User: How can a nanobody grip a surface that mixes hydrophobic side chains, charges and exposed backbone? My target is the DUF3887 domain-containing protein from a Tissierellia bacterium.

Target: MRVILLLVLVIFTSCATQNPQNMCMEVVENYYDSLITQDLETQMDILEPFGLDKDSYRDVFLSHVLGGELHEIKIEHEDELLIMVKLDFTLNLDEEFTDNVSFHSGENRIQRYFSFFKGEDYRLKEILNKAIY

Starting nanobody: QVQLQESGGGLVQAGGSLRLSCAASGTISNIYSMGWYRQAPGKERELVASITRGGTTKYADSVKGRFTISRDNAKNTVYLQMNSLKPEDTAVYYCAVFKPNYRIGGLLTAYWGQGTQVTVSS

Structure prediction before any mutation:
Amino acid sequence: MRVILLLVLVIFTSCATQNPQNMCMEVVENYYDSLITQDLETQMDILEPFGLDKDSYRDVFLSHVLGGELHEIKIEHEDELLIMVKLDFTLNLDEEFTDNVSFHSGENRIQRYFSFFKGEDYRLKEILNKAIY
Amino acid sequence: QVQLQESGGGLVQAGGSLRLSCAASGTISNIYSMGWYRQAPGKERELVASITRGGTTKYADSVKGRFTISRDNAKNTVYLQMNSLKPEDTAVYYCAVFKPNYRIGGLLTAYWGQGTQVTVSS
């Protein structure tokens, strides 16, 4: 009886890890991991809602990633419309990366806010530089 | 909502020259860079040359010394002067414009032309 109850509680707790917050956190974790390993396919899958061109995204950005350091992933905000996940990390870009308004060659400290839209099966809606909700 | 109009492709003998042009219109106020990609049959599309608003250029190793990219900021037009053309330069050449997309943390979004065929005969 006790062992069966504990296994059932663990199973139900494991099923609870499929809750929307954990799902959104996992997407952001996968975004970070695929970024620092230059996993283009995973990057394109996560960024699919934004319609990026695979070849140009690789050439202008992903191929320049040397690595990074994860500082924090957390739920920043949740309401009836969205779940927002904060990603705080360091990104190292190679010397051939051409600087723009958002990134430069070398070390970048970056904070991003991922918004997942509840009404569209938690589709990734935006990745913003500020928490806006 | 960038519209690109390419011109200048065609057939040329090896050793010849062509000049490609691409004019950008529409929502063009925050273009970061413009450039040219090419794709030969059965190959992946590759960068040929790019130029930023500030004039910084990049070239594929295979075209350095033969191709020159330039831009006219007043016309929002990018040019590719292609000299000493080789049969290996045969491809469809695509104009590309890169703008920051602030809905995805400032990652660059590419806008593409329809492509223009360049054929270099031996």

Model: It has to match both shape and polarity. The structures and binding effects here are computed, and none has been tested experimentally. Numbering is sequential along each chain, substitutions are in the nanobody, and each mutant is compared with the reference, the best design so far.

User: In CDR3, Y102 rests on target V101, and L107 on target Y57, F61 and F103. Would dropping Y102P with L107F mean missing a better binder?

Model: No, predicted binding falls sharply, and no reliable pose emerges. Proline may distort the loop, or phenylalanine may crowd the aromatic cluster.

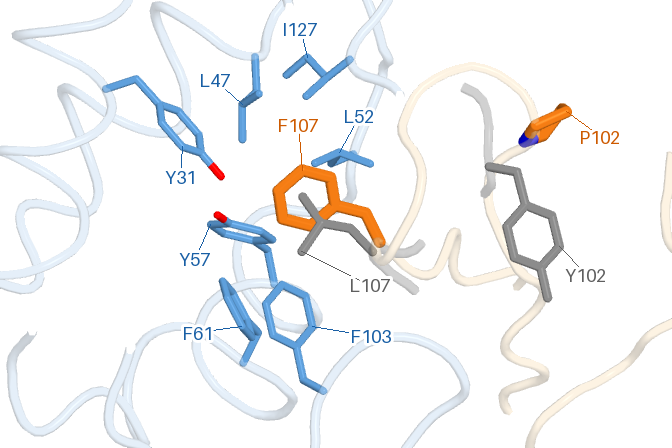
L107F and Y102P near target Y57, F61 and F103, with old side chains gray, new ones orange and target residues blue. Here and below, any dashes link polar atoms that lie close in one sampled model; some don't hold up in repeat predictions, and the text doesn't count them.

User: CDR3's F98 contacts target S56 and V60, while G105's backbone hydrogen-bonds to target R112 and I127. Should F98S with G105I be avoided?

Model: Yes, modelled binding drops steeply, leaving the pose uncertain. Lost aromatic packing or new bulk beside those backbone bonds could be responsible.

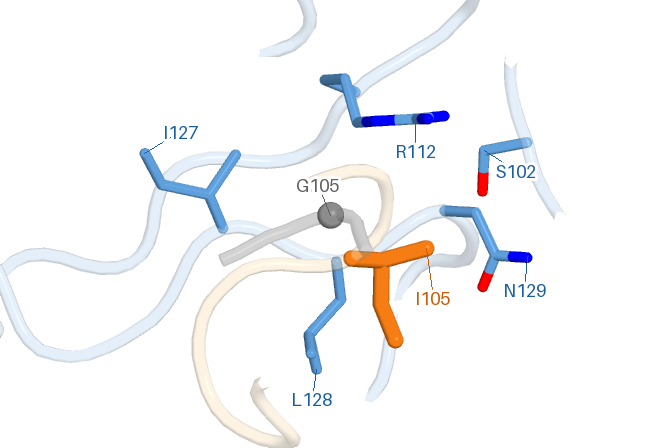
G105I near target R112, I127 and N129.

User: L108, in CDR3, lies against target V60. Does L108Y make a worse binder?

Model: No, it is predicted to bind better and becomes the reference. Tyrosine keeps V60 and reaches target F97, while framework E44 no longer sits near like-charged target D55. Either might help in this setting.

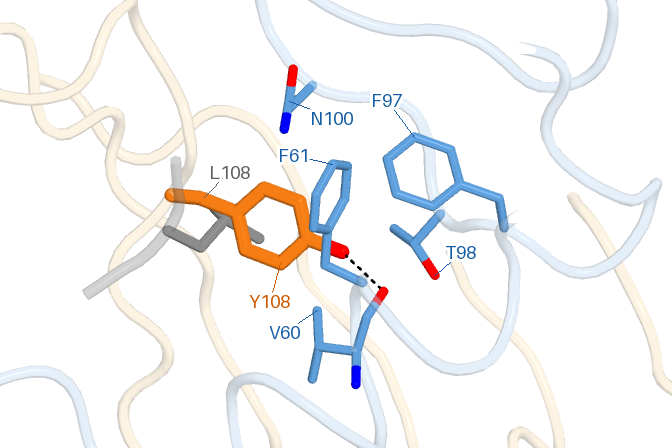
L108Y near target V60 and F97.

User: CDR1's Y32 now contacts target D99 and N100, and F98 contacts target V60. Is Y32N with F98W favourable?

Model: Yes, the prediction improves, and both carry forward. N32 finds no stable partner, while W98 keeps V60 and hydrogen-bonds to target S56. Tryptophan's ring NH plausibly suits this partly polar spot, though its effect is not isolated.

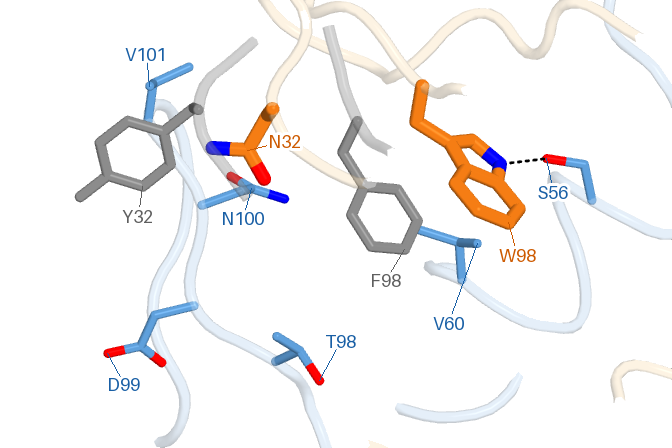
Y32N and F98W near target S56, V60, D99 and N100.

User: R103, in CDR3, pairs backbone to backbone with target I127. Would I miss a better binder by skipping R103I?

Model: No, predicted binding declines. The backbone bond survives, so the contacts leave this unexplained.

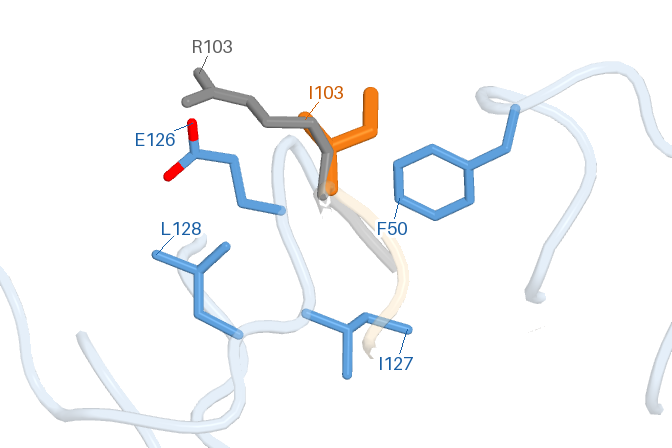
R103I near target F50, E126 and I127.

User: Y102 grazes target V101, I127 and L128, and CDR3's T109 grazes target L52. Should I avoid Y102H with T109V?

Model: Yes, computed binding is far worse. The pose shifts, with H102 brushing only L128 and V109 still brushing L52. These lightly engaged positions may help shape the loop.

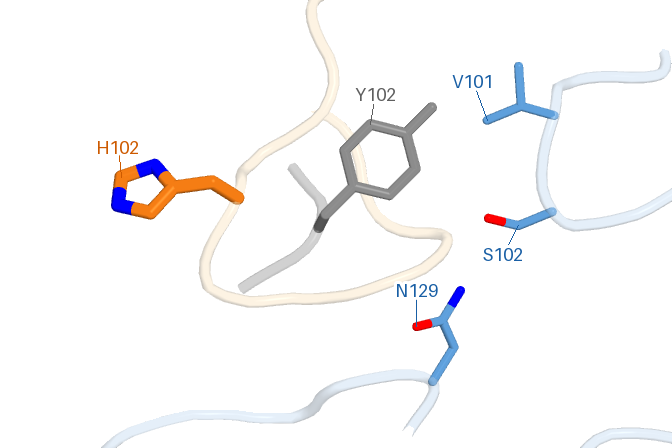
Y102H near target V101, S102 and N129.

User: CDR2's T52 brushes target T98, and CDR3's I104 packs against target F50 and L52. Is T52E with I104F worse than the reference?

Model: Yes, much worse in the prediction, with no dependable pose. The ring may fit poorly, or glutamate may be unwelcome beside an acidic target loop.

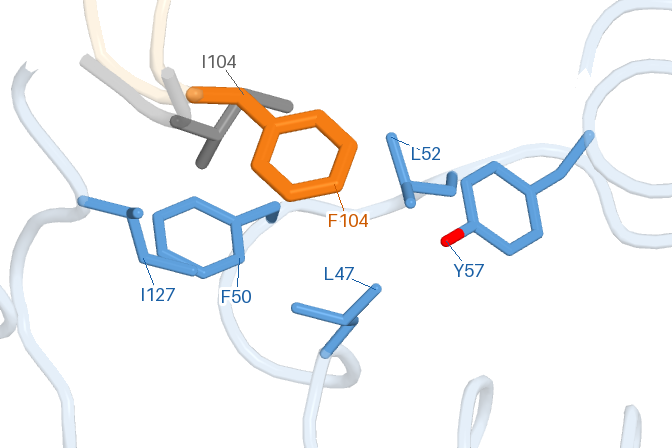
I104F near target L47, F50 and L52.

User: N32 has no lasting contact, and Y108 now rests on target N100. Is N32D with Y108L favourable?

Model: Yes, predicted binding improves greatly, making this the reference. D32 grazes target N100 and V101, and L108 grazes target L52, V60 and N100. Framework Y37 gains a hydrogen bond to target D55's backbone, hinting at better overall seating. Neither substitution gets sole credit, but tyrosine's earlier advantage may depend on its surroundings.

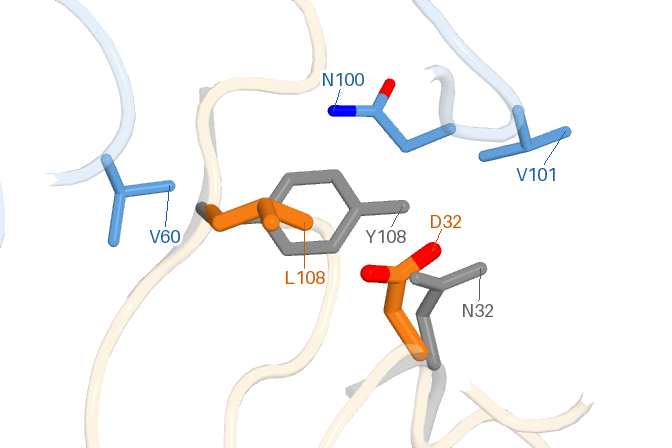
Y108L and N32D near target V60, N100 and V101.

User: I104 sits against target F50 and L52, and G105 bonds to target R112 and I127. Would discarding I104S with G105N cost me a better binder?

Model: No, modelled binding deteriorates badly, and no convincing pose forms. Serine offers little hydrophobic surface, and asparagine may disturb the backbone pairing.

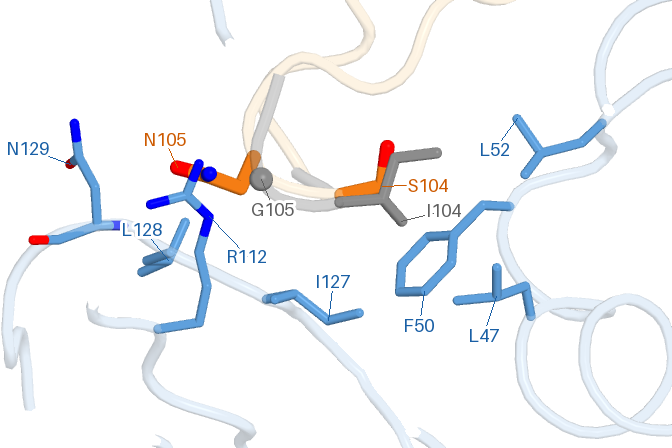
G105N and I104S near target F50, L52, R112 and I127.

User: In CDR2, T52 skims target T98, and K58 hydrogen-bonds to target E96's backbone. Should T52Y with K58N be avoided?

Model: Yes, expected binding drops. Y52 packs against target T98 and N100, and N58 bonds to T98 instead of E96. Removing a positive charge near this acidic loop may outweigh the added packing.

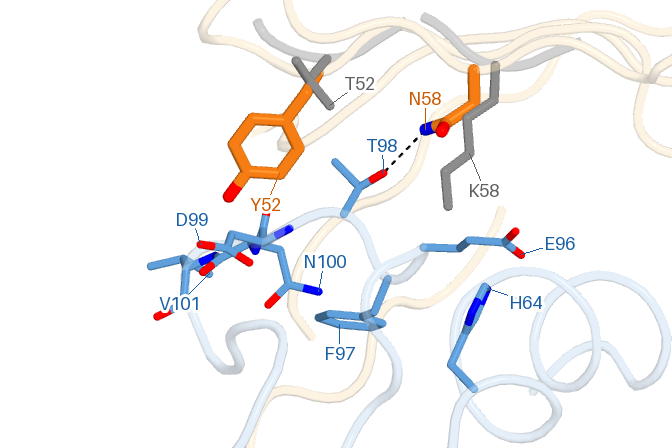
T52Y and K58N near target E96, T98 and N100.

User: CDR3's K99 makes no consistent target contact. Does K99A give a worse binder?

Model: Yes, it is predicted to bind worse. Alanine makes no steady contact either, but Y37 loses its bond to target D55. Lysine may act indirectly, through loop shape or overall charge.

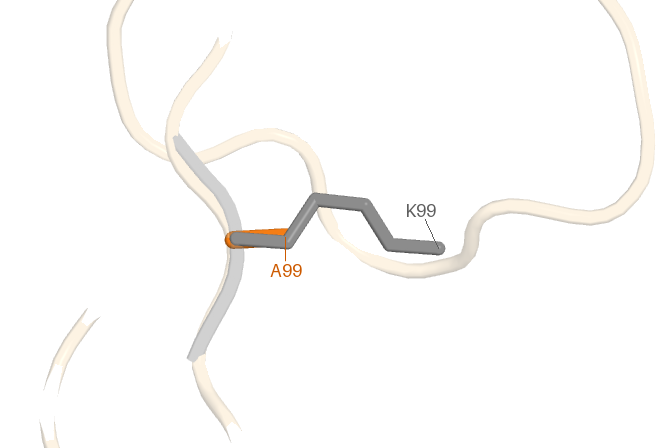
K99A, with no target residue close enough to draw.

User: K58 bonds to target E96's backbone, and R103 now to the backbones of target K125 and I127. Is K58Q with R103L favourable?

Model: No, the prediction is strongly unfavourable. Q58 keeps E96 and adds target T98. L103 keeps I127 and meets target F50 but loses K125, and Y37's bond to target D55 disappears. Removing two positive charges may weaken attraction to this acidic protein.

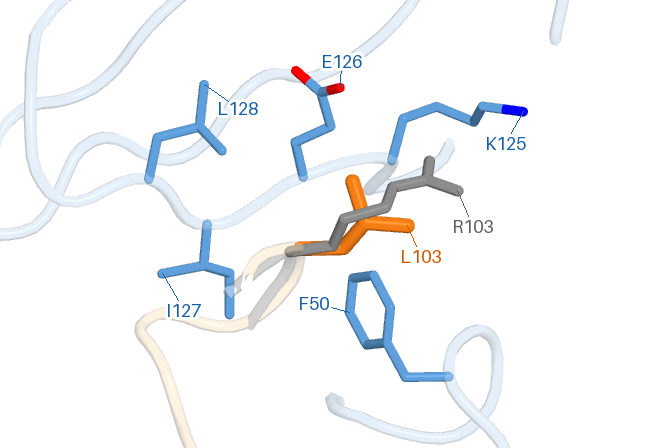
R103L near target F50, K125, E126 and I127.

User: CDR3's P100 lies on target V101, and L107 on target Y57, F61 and F103. Would leaving out P100S with L107I forfeit a better binder?

Model: No, computed binding falls a long way. S100 only skims V101, I107 retains just Y57, and the nanobody's bonds to the backbones of target D55 and E96 vanish. Proline's rigidity, leucine's branching pattern or both probably matter.

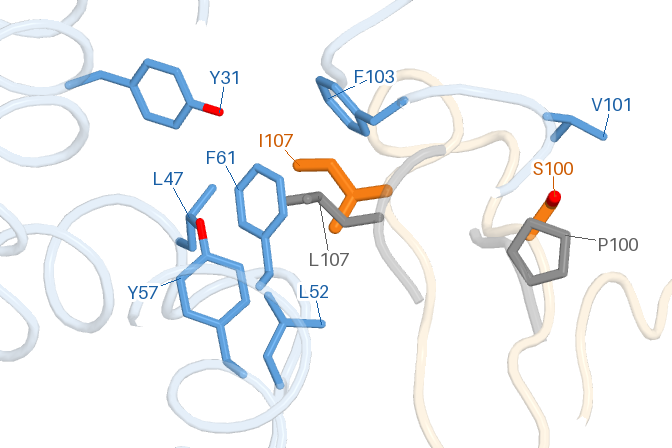
L107I and P100S near target Y57, F61, V101 and F103.

User: G105 bonds to target R112 and I127, and L108 lightly touches target L52, V60 and N100. Should I avoid G105S with L108F?

Model: Yes, predicted binding drops sharply. S105 keeps both bonds and adds contacts with target L128 and N129, while F108 packs against target N100 and V101. However, the pose shifts, breaking Y37's bonds to target D55 and D59 and framework R45's salt bridge to target D53. The local gains seem to cost the framework its grip.

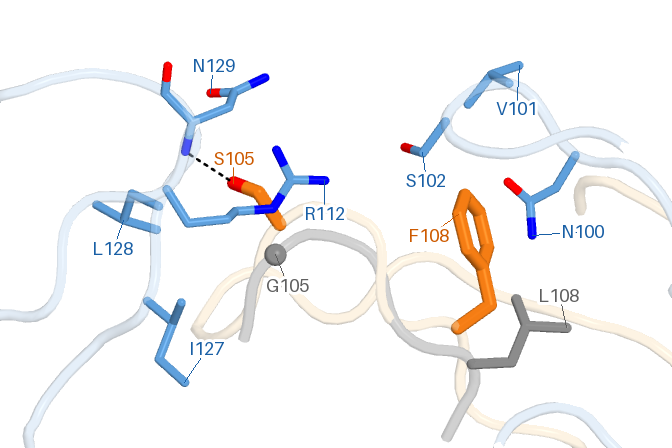
G105S and L108F near target N100, V101, R112 and N129.

User: D32 grazes target N100 and V101, while W98 engages target S56 and V60. Is D32Y with W98L a worse binder?

Model: Yes, far worse as modelled, without a trustworthy pose. Earlier designs docked with Y32, so suspicion leans toward losing the ring at 98, though that is not isolated.

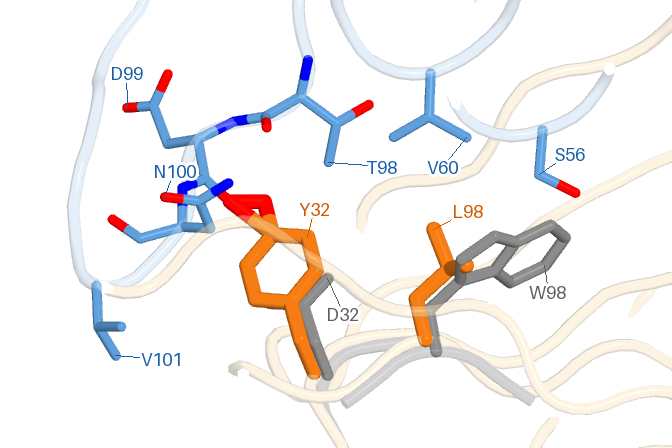
D32Y and W98L near target S56, V60 and N100.

User: I104 contacts target F50 and L52. Is I104L favourable?

Model: It is predicted to be neutral, so the reference stays. L104 keeps F50 but loses L52, while nanobody L108 settles against target N100. Similar size and hydrophobicity probably explain the tolerance.

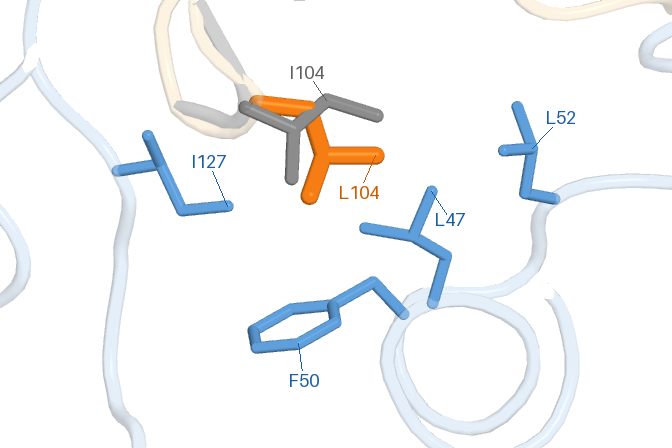
I104L near target F50 and L52.

User: Which design is best overall, and what does this target want?

Model: The best carries Y32D and F98W, with leucine restored at 108. It is predicted to bind far better than the start, with a confidently modelled interface.

Final nanobody: QVQLQESGGGLVQAGGSLRLSCAASGTISNIDSMGWYRQAPGKERELVASITRGGTTKYADSVKGRFTISRDNAKNTVYLQMNSLKPEDTAVYYCAVWKPNYRIGGLLTAYWGQGTQVTVSS

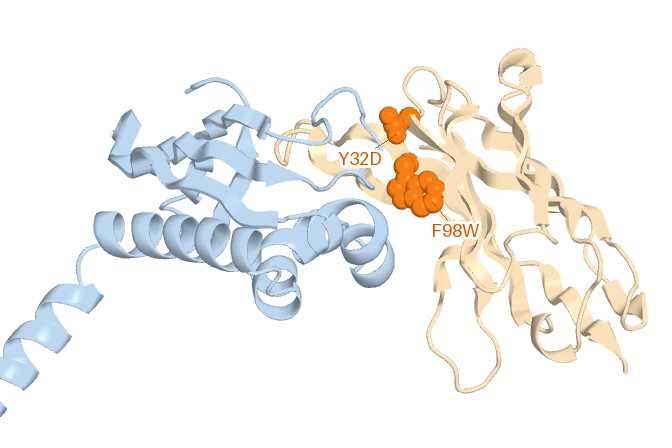
The final complex, with the target pale blue, the nanobody pale orange and side chains that differ from the start as orange spheres.

The predictions favour a CDR3 that combines backbone pairing with fitted hydrophobic side chains. R103 and G105 pair with target I127, and G106 bonds to target S102. Isoleucine or leucine suits 104 beside target F50, and leucine suits 107 among target Y57, F61 and F103. W98 offers packing and a hydrogen bond at target V60 and S56, while P100 rests on target V101.

Outside that loop, they favour polar partners: Y37 and R45 for the acidic patch of target D53, D55 and D59, and K58 for target E96's backbone. D32 is favoured together with L108.

They argue against removing the positive charges at 58, 99 and 103, replacing Y102, adding a side chain at 105, or adding contacts that unseat the framework. Many of these preferences come from paired substitutions, so each residue's share remains uncertain.